Designing a minibinder against a bacterial universal stress protein

The target is a bacterial universal stress protein, one of a family associated with survival under adverse conditions.

Target sequence: MKIIVPSAGPVPDQRTAGYVINIAKRLNAQLVVLRVLMEKETEAVGEQSLSLFIEKGKKEKVPVIGILRRGDIASVIIEVAEEKSVDLIILGVSRGEIVAEWLNAEAMEKTDIPVLIIPKWVPPADRS

The site centres on a target strand running from Val115 to Ile118, flanked by Pro114 and Pro119. It also takes in a helix bearing Tyr19, Asn22, Ile23, Arg26 and Leu27, and a helical region around Leu103.

The starting binder has 64 residues: RDLIRYIAKKNGKPVFEAEPGEPFDVLIKTLKVMLKKIKEGSFKSAEEALKEYERLREEFKKAQ

Co-folded model of the target and the binder:
Amino acid sequence: MKIIVPSAGPVPDQRTAGYVINIAKRLNAQLVVLRVLMEKETEAVGEQSLSLFIEKGKKEKVPVIGILRRGDIASVIIEVAEEKSVDLIILGVSRGEIVAEWLNAEAMEKTDIPVLIIPKWVPPADRS
Amino acid sequence: RDLIRYIAKKNGKPVFEAEPGEPFDVLIKTLKVMLKKIKEGSFKSAEEALKEYERLREEFKKAQ
Repeated sequence: MKIIVPSAGPVPDQRTAGYVINIAKRLNAQLVVLRVLMEKETEAVGEQSLSLFIEKGKKEKVPVIGILRRGDIASVIIEVAEEKSVDLIILGVSRGEIVAEWLNAEAMEKTDIPVLIIPKWVPPADRS
Repeated sequence: RDLIRYIAKKNGKPVFEAEPGEPFDVLIKTLKVMLKKIKEGSFKSAEEALKEYERLREEFKKAQ
């Protein structure tokens, strides 16, 4: 089983990375973490955005791969999800209106991959 | 919330929401069953899948 989660950036990811890693752990899944780089963002800075998930994955023995892309966020999520044959897309609610735009995007209409929306407030995720 | 469910019905894609304060075990048990059922082709529509998700969630909440 494979799960994809877009990185929202180093600060928002501090609230959600442990929660997402615990979902992957409990589902016996591999995690694909996708950072879609903003136009001014370098690959080196983008890799820092991914490192939180990779580090937490190592600690919890969850396989994590990090991917950097540029482009339209909704299209890139679906492209990578299909490329990696993922079974679940997890979207955080860092900005609710942005999530609705992604779900309404033409690329999202073309896939049957289920989506889990996780809440803005998540419990501490240090369970094992 | 209602907008997300409307989009899911329109697009035929199952979109599930984890509830704030929902016990983590309830979420995991529900997801395990749902992801297996989706892979097996058990649902004719996203609406059917959403109804089953909510049913399972309530079932597992009561079993705690």

Its backbone around Phe16 pairs with the target strand, its first helix lies against target Leu103, and its second helix meets the target helix that carries Ile23. All structures and outcomes here are computed rather than measured, so each verdict on binding is a prediction drawn from a modelled interface. Each trial edits the best design so far, called the parent, and is compared with it.

Trial 1. Judge the K13Q, A18M, P20E variant: does predicted binding to the target drop? Result: No, it climbs. Binder Met18 keeps alanine's backbone hydrogen bond to target Ile117 and adds packing against Tyr19, Ile118 and Pro119. Binder Gln13 bonds to the target backbone at Ile113, where lysine reached Met108 and Thr111, and Glu20 retains proline's contact with target Pro119. Binder Leu27 also gains contact with target Tyr19 and Ile23. The added nonpolar packing plausibly helps, though no edit is isolated. All three are carried forward.

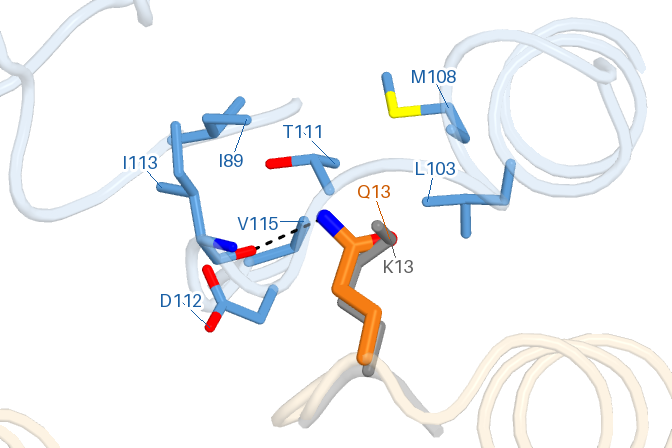
K13Q near target Met108, Thr111, Ile113 and Val115, with the old side chain gray, the new one orange and target residues blue. These views use one predicted model apiece and draw its polar contacts as dashes; the text follows the consensus of the predictions, so the two can differ.

Trial 2. Do I4V, E17P and F24Y together favour binding or disfavour it? Result: They are predicted to disfavour it. Binder Ile4 and Glu17 both rest against target Ile117, which valine and proline only graze, and position 4 also loses target Leu103. Binder Tyr24 keeps most of phenylalanine's contacts. Thinner cover over the hydrophobic target Ile117 may be the cost.

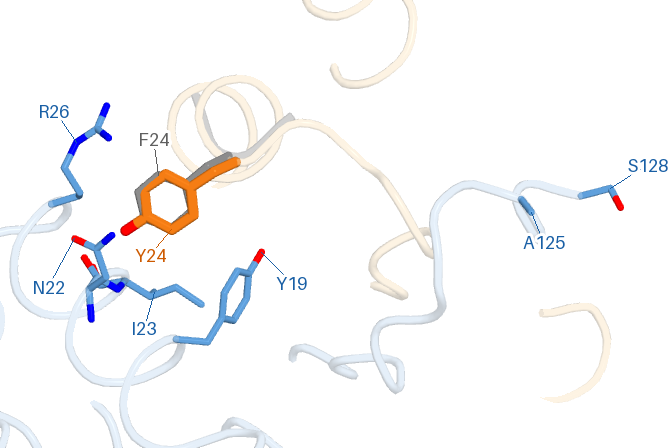
F24Y beside target Tyr19, Asn22, Ile23 and Arg26.

Trial 3. Can you tell whether predicted binding gets worse or better with F24M? Result: Most likely neither. Methionine still lies against target Tyr19, Asn22 and Ile23, trading Arg26 and Ala125 for Ser128, while binder Leu27 and Leu31 lose some packing. A large, flexible nonpolar side chain can apparently stand in for the ring. The parent keeps Phe24.

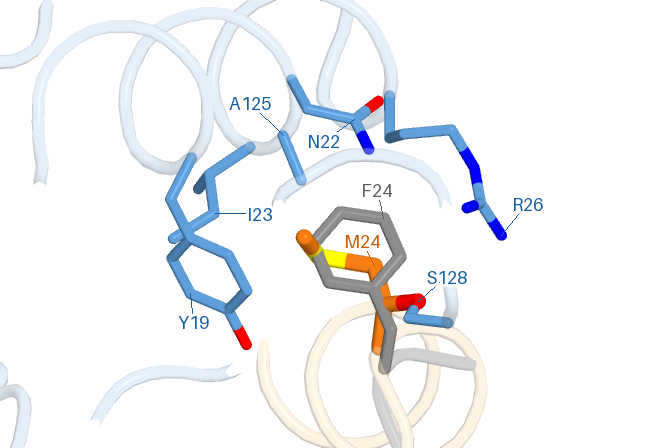
F24M with target Tyr19, Asn22, Ile23, Arg26 and Ser128.

Trial 4. In which direction does D25E push predicted binding? Result: Nowhere; it stays put. Glutamate is a carbon longer than aspartate but forms the same salt bridge with target Arg26. Binder Lys32 comes near that arginine's like charge with no evident net penalty. The edit is not kept.

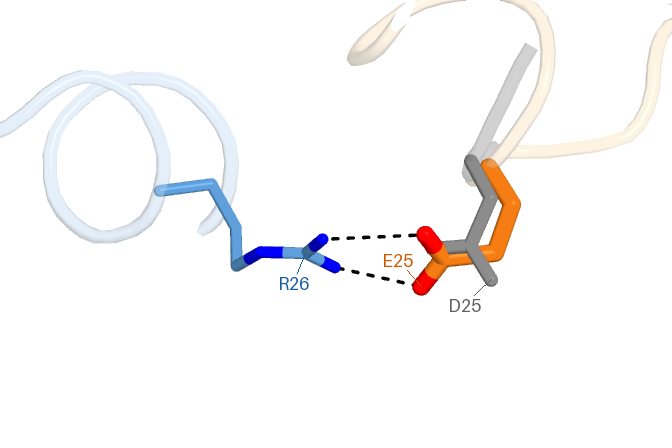
D25E and target Arg26.

Trial 5. If you tried Q13L, V15I and F24E in the binder, what outcome would you anticipate? Result: A decline in predicted binding. Binder Glu24 makes a hydrogen bond to target Asn22 and a salt bridge with Arg26, but gives up the ring's broad packing. Binder Leu13 cannot make glutamine's side-chain bond to target Ile113, and binder Ile15 loses touch with target Leu103. The new polar contacts seem unable to repay these combined losses.

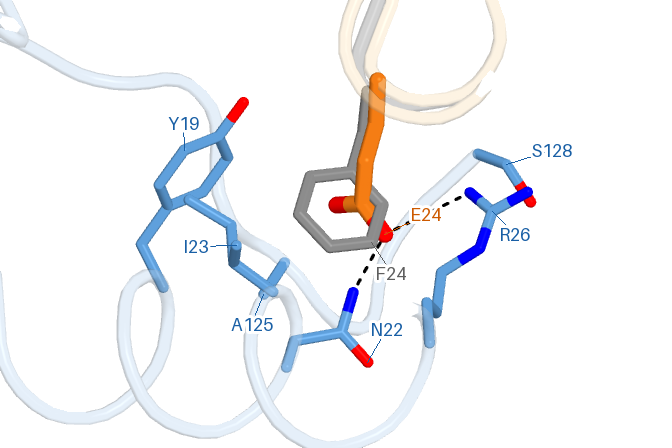
F24E among target Tyr19, Asn22, Ile23 and Arg26.

Trial 6. Judge the P14Y variant: does modelled binding drop? Result: No, it climbs. Like proline, tyrosine sits against target Pro114 and pairs with the backbone of Val115, so its own contacts do not explain the gain. Nearby, binder Asn11 moves its hydrogen bond from target Leu103 to Asn104, and binder Gln13 switches from the target backbone at Ile113 to that at Leu103 and Met108. Replacing a rigid proline may let the loop settle more favourably. P14Y joins the parent.

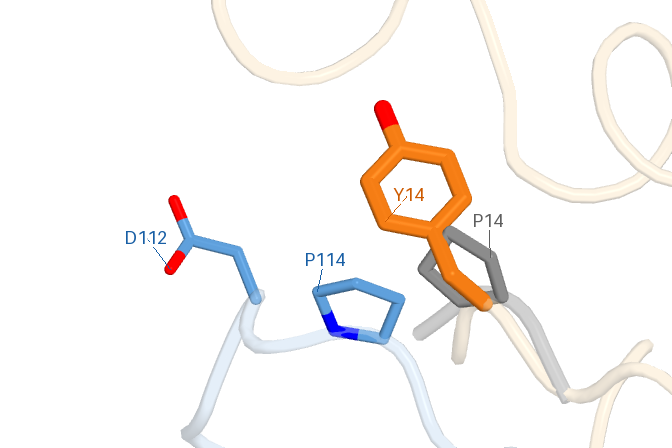
P14Y next to target Asp112 and Pro114.

Trial 7. Does I38M favour predicted binding or disfavour it? Result: Neither, it seems. Methionine takes over isoleucine's contact with target Pro114, and binder Tyr14 picks up target Asp112. Either nonpolar side chain appears to suit the proline ring. Ile38 stays in the parent.

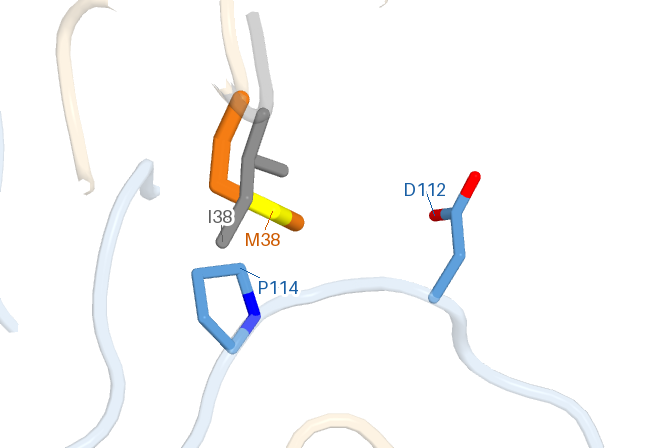
I38M with target Asp112 and Pro114.

Trial 8. Does predicted binding get worse or better with N11K, F24K and L27Y? Result: Worse, most likely. Binder Lys11 loses asparagine's hydrogen bond to target Asn104, and binder Lys24 merely brushes target Arg26. Binder Tyr27 finds no lasting partner, whereas leucine touched target Tyr19, Ile23 and Leu116. Uncovering this largely nonpolar patch probably matters, but any of the edits could contribute.

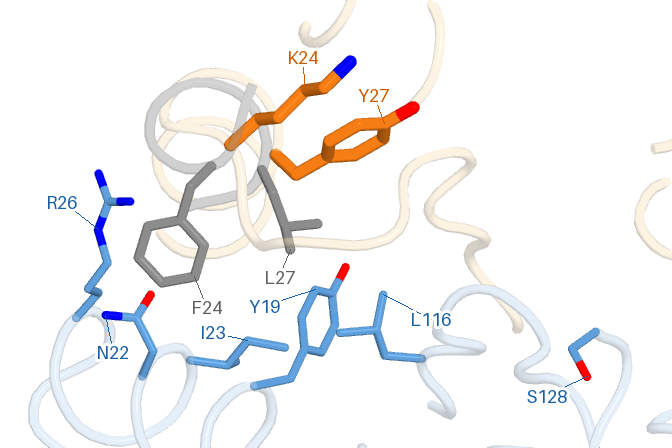
F24K and L27Y near target Tyr19, Ile23, Arg26 and Leu116.

Trial 9. In which direction do Y14F, L27F and I28L push computed binding? Result: Steeply downward. Binder Phe14 keeps its backbone pairing but leaves target Pro114. Binder Phe27 holds target Leu116 while losing Tyr19 and Ile23, and binder Leu28 also loses target Ile23. The binder shifts on the target, and its first helix sheds contacts. A ring at binder position 27 may fit poorly where leucine sat, although that edit is not tested alone.

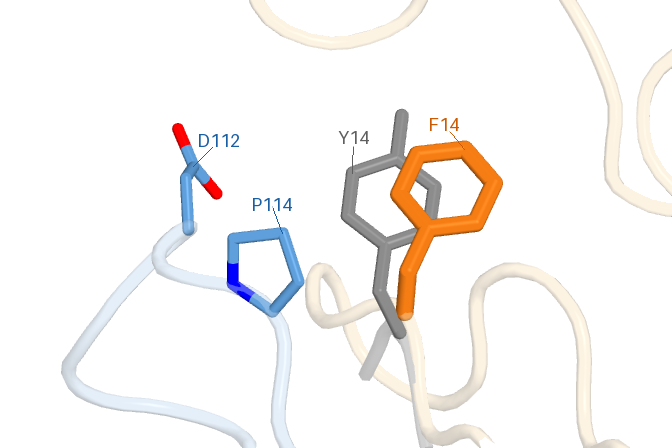
Y14F beside target Asp112 and Pro114.

Trial 10. If you tried N11G, M18F and F24T, what would you anticipate for binding? Result: A predicted decline. Binder Phe18 reproduces methionine's contacts. Binder Gly11, however, has no side chain to bond with target Asn104, and binder Thr24 replaces the ring's packing with a hydrogen bond to target Tyr19. The losses at binder positions 11 and 24 are the likelier causes.

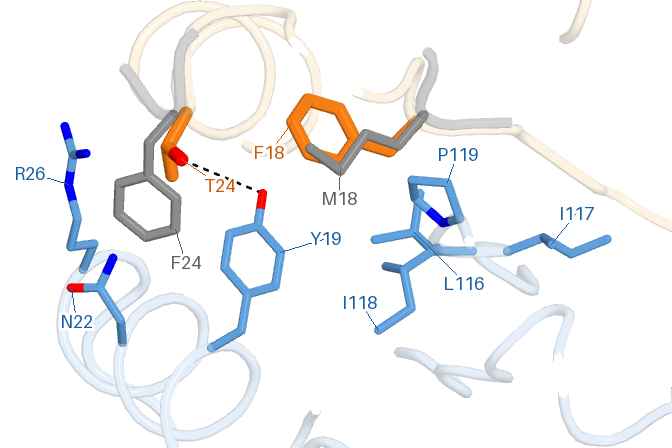
M18F and F24T with target Tyr19, Asn22, Arg26, Ile118 and Pro119.

Trial 11. Judge the Q13Y, Y14F, L27F variant: does predicted binding drop? Result: Yes, it drops sharply. Binder Tyr13 bonds to the target backbone from Met108 to Lys110 but leaves Leu103, while binder Phe14 keeps tyrosine's contacts. Binder Phe27 again loses target Tyr19 and Ile23, and the binder again moves. Y14F and L27F are both shared with trial 9; the contacts cast more suspicion on L27F without separating them.

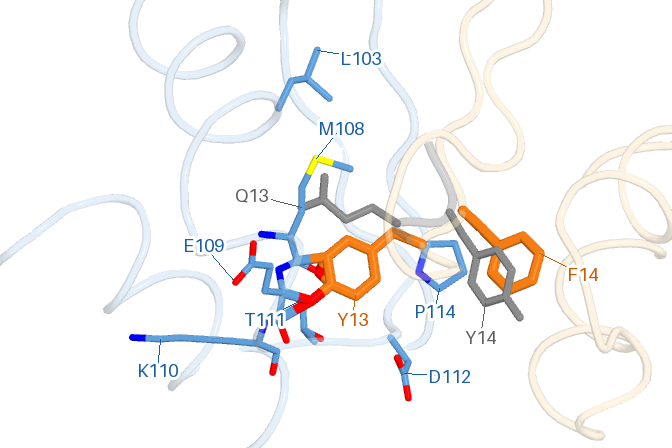
Q13Y and Y14F near target Leu103, Met108, Glu109, Lys110 and Pro114.

Trial 12. Does I28W favour modelled binding or disfavour it? Result: Neither, it seems. Tryptophan keeps isoleucine's contact with target Arg26 but not with Ile23. The salt bridge from binder Asp25 to target Arg26 disappears too, which suggests that it is dispensable, at least with a broad ring against the arginine. The parent retains Ile28.

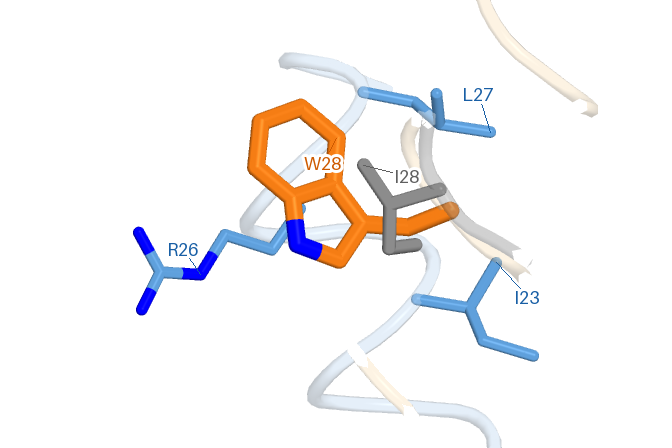
I28W with target Ile23, Arg26 and Leu27.

Trial 13. Can you tell whether predicted binding gets worse or better with Q13M, L27D and I28E? Result: Much worse, most likely. Binder Met13 forfeits glutamine's hydrogen bonds to the target backbone, and binder Asp27 keeps none of leucine's packing. Binder Glu28 gains a salt bridge with target Arg26 but leaves Ile23. Carboxylates are costly to bury, so placing them by this nonpolar surface plausibly accounts for part of the fall.

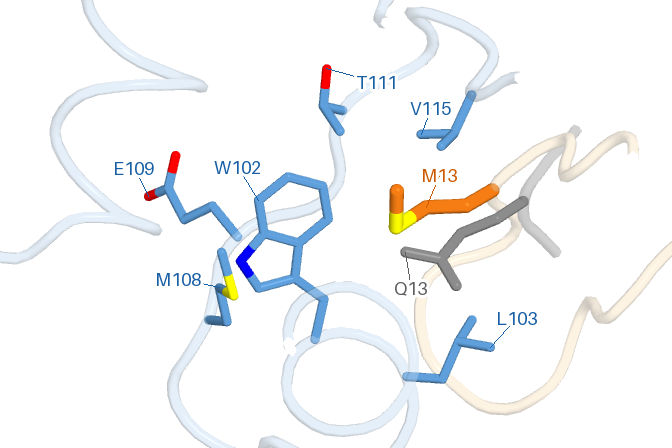
Q13M among target Leu103, Met108, Glu109 and Thr111.

Trial 14. In which direction do I4A, F16N and L31K push predicted binding? Result: Far downward. The variant cannot be placed reliably on the target, so its contacts are unknown. In the parent, Ile4 touches target Val99 and Ile117, Phe16 pairs with the target strand, and Leu31 meets target Leu27 and Leu116. Making these hydrophobic residues small, polar or charged could disturb the interface, the binder's fold or both.

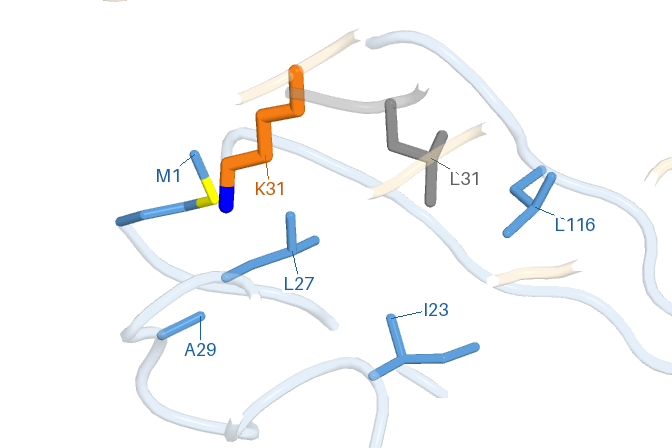
L31K, overlaid on the parent's pose, with target Ile23, Leu27 and Leu116.

Trial 15. If you tried I7V, L31M and L35I, what outcome would you anticipate? Result: Essentially no change in predicted binding. The edited residues let go of target Ala100, Leu27 and Pro114 respectively, but each keeps its other partners, and new contacts appear elsewhere. Swaps that preserve nonpolar character seem tolerable here as a set. None is carried forward.

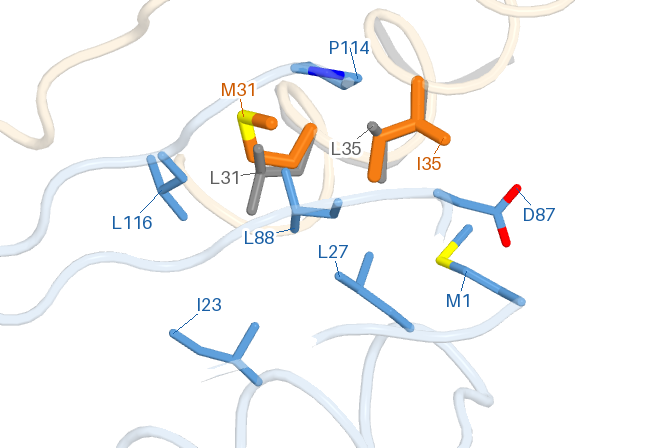
L35I and L31M near target Met1, Leu27, Leu88, Pro114 and Leu116.

Trial 16. Judge the F24S variant: does computed binding drop? Result: Yes, it drops. Phenylalanine's packing across target Tyr19, Asn22, Ile23 and Arg26 gives way to a hydrogen bond from the serine backbone to that arginine. The binder repositions, and its first helix loses contacts with target Ala100 and Ile117. This lone edit, set beside the tolerated methionine, suggests that binder position 24 needs nonpolar bulk.

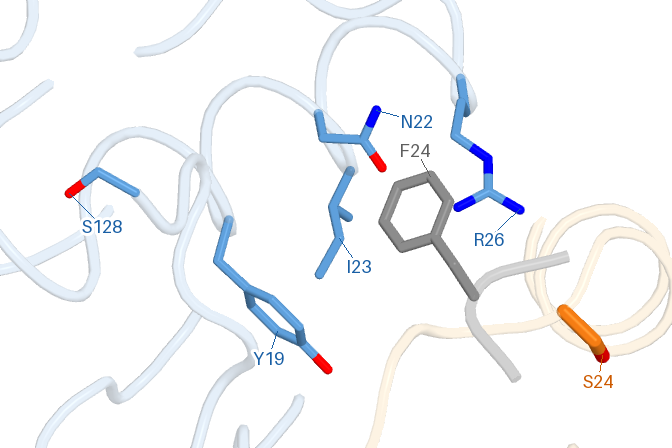
F24S with target Tyr19, Asn22, Ile23 and Arg26.

Trial 17. Does K32R favour predicted binding or disfavour it? Result: Neither, it seems. Lysine leans on target Leu27, whereas arginine bonds to the backbone of target Arg26 and sits near its positive charge. Attraction and repulsion may roughly cancel. The parent keeps Lys32.

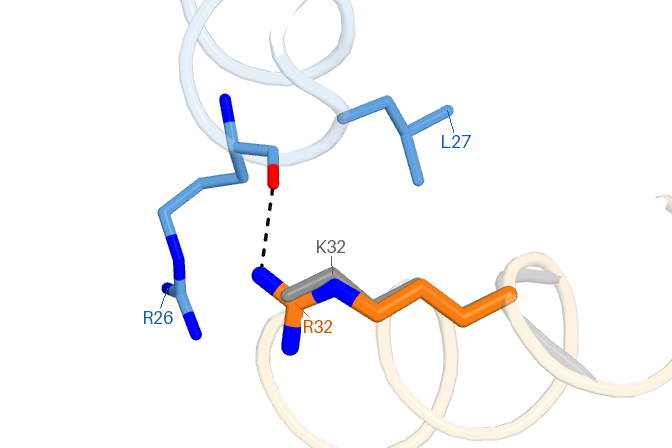
K32R beside target Arg26 and Leu27.

Trial 18. Does predicted binding get worse or better with K10Q, L35M and I38W? Result: Worse, most likely. Binder Gln10 loses lysine's faint contact with target Asn104. Binder Met35 trades target Pro114 for Asp87, binder Trp38 adds target Asp112, and binder Gln13 slips off target Glu109. Nonpolar groups may sit poorly against those aspartates, but the contacts give no clear explanation.

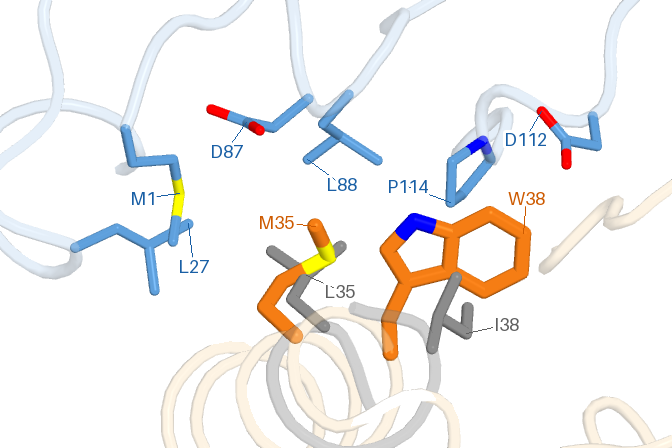
L35M and I38W with target Met1, Asp87, Leu88, Asp112 and Pro114.

The best design overall comes from trial 6. It carries K13Q, P14Y, A18M and P20E, has a confidently modelled interface, and is predicted to bind better than the start.

Final sequence: RDLIRYIAKKNGQYVFEMEEGEPFDVLIKTLKVMLKKIKEGSFKSAEEALKEYERLREEFKKAQ

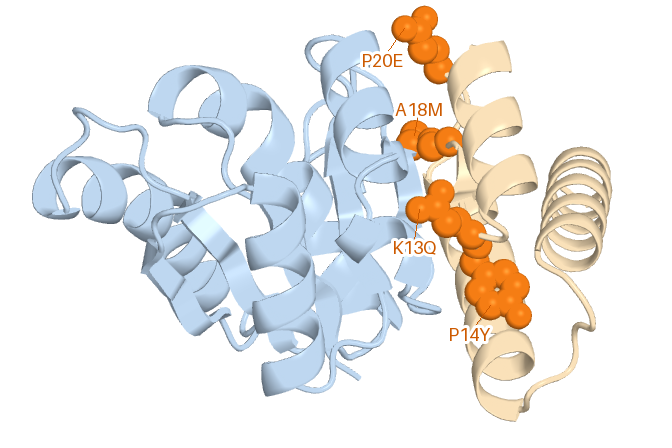
The whole final complex, with the target pale blue, the binder pale orange and the side chains that differ from the start as orange spheres.

What does this target want from a binder? The predictions favour backbone pairing from binder positions 14, 16 and 18 to target Val115 and Ile117, supported by hydrophobic packing from the helices. Along that binder segment, tyrosine outperforms proline at 14, and the best design combines a hydrogen-bonding Gln13 with a long nonpolar Met18, though neither is tested alone. The first helix supplies aliphatic side chains at 4 and 7 and a hydrogen bond from Asn11.

On the binder's second helix, the predictions favour phenylalanine or methionine at 24 and, on the evidence of combined edits, leucine at 27 and nonpolar residues at 31 and 35. Positions 25, 28, 32 and 38 each tolerate some change. The predictions argue against small polar or charged residues at 24 and, less certainly, against rings or a carboxylate at binder position 27. In particular, they discourage giving up cover over target Tyr19 and Ile23 in exchange for a hydrogen bond or a salt bridge.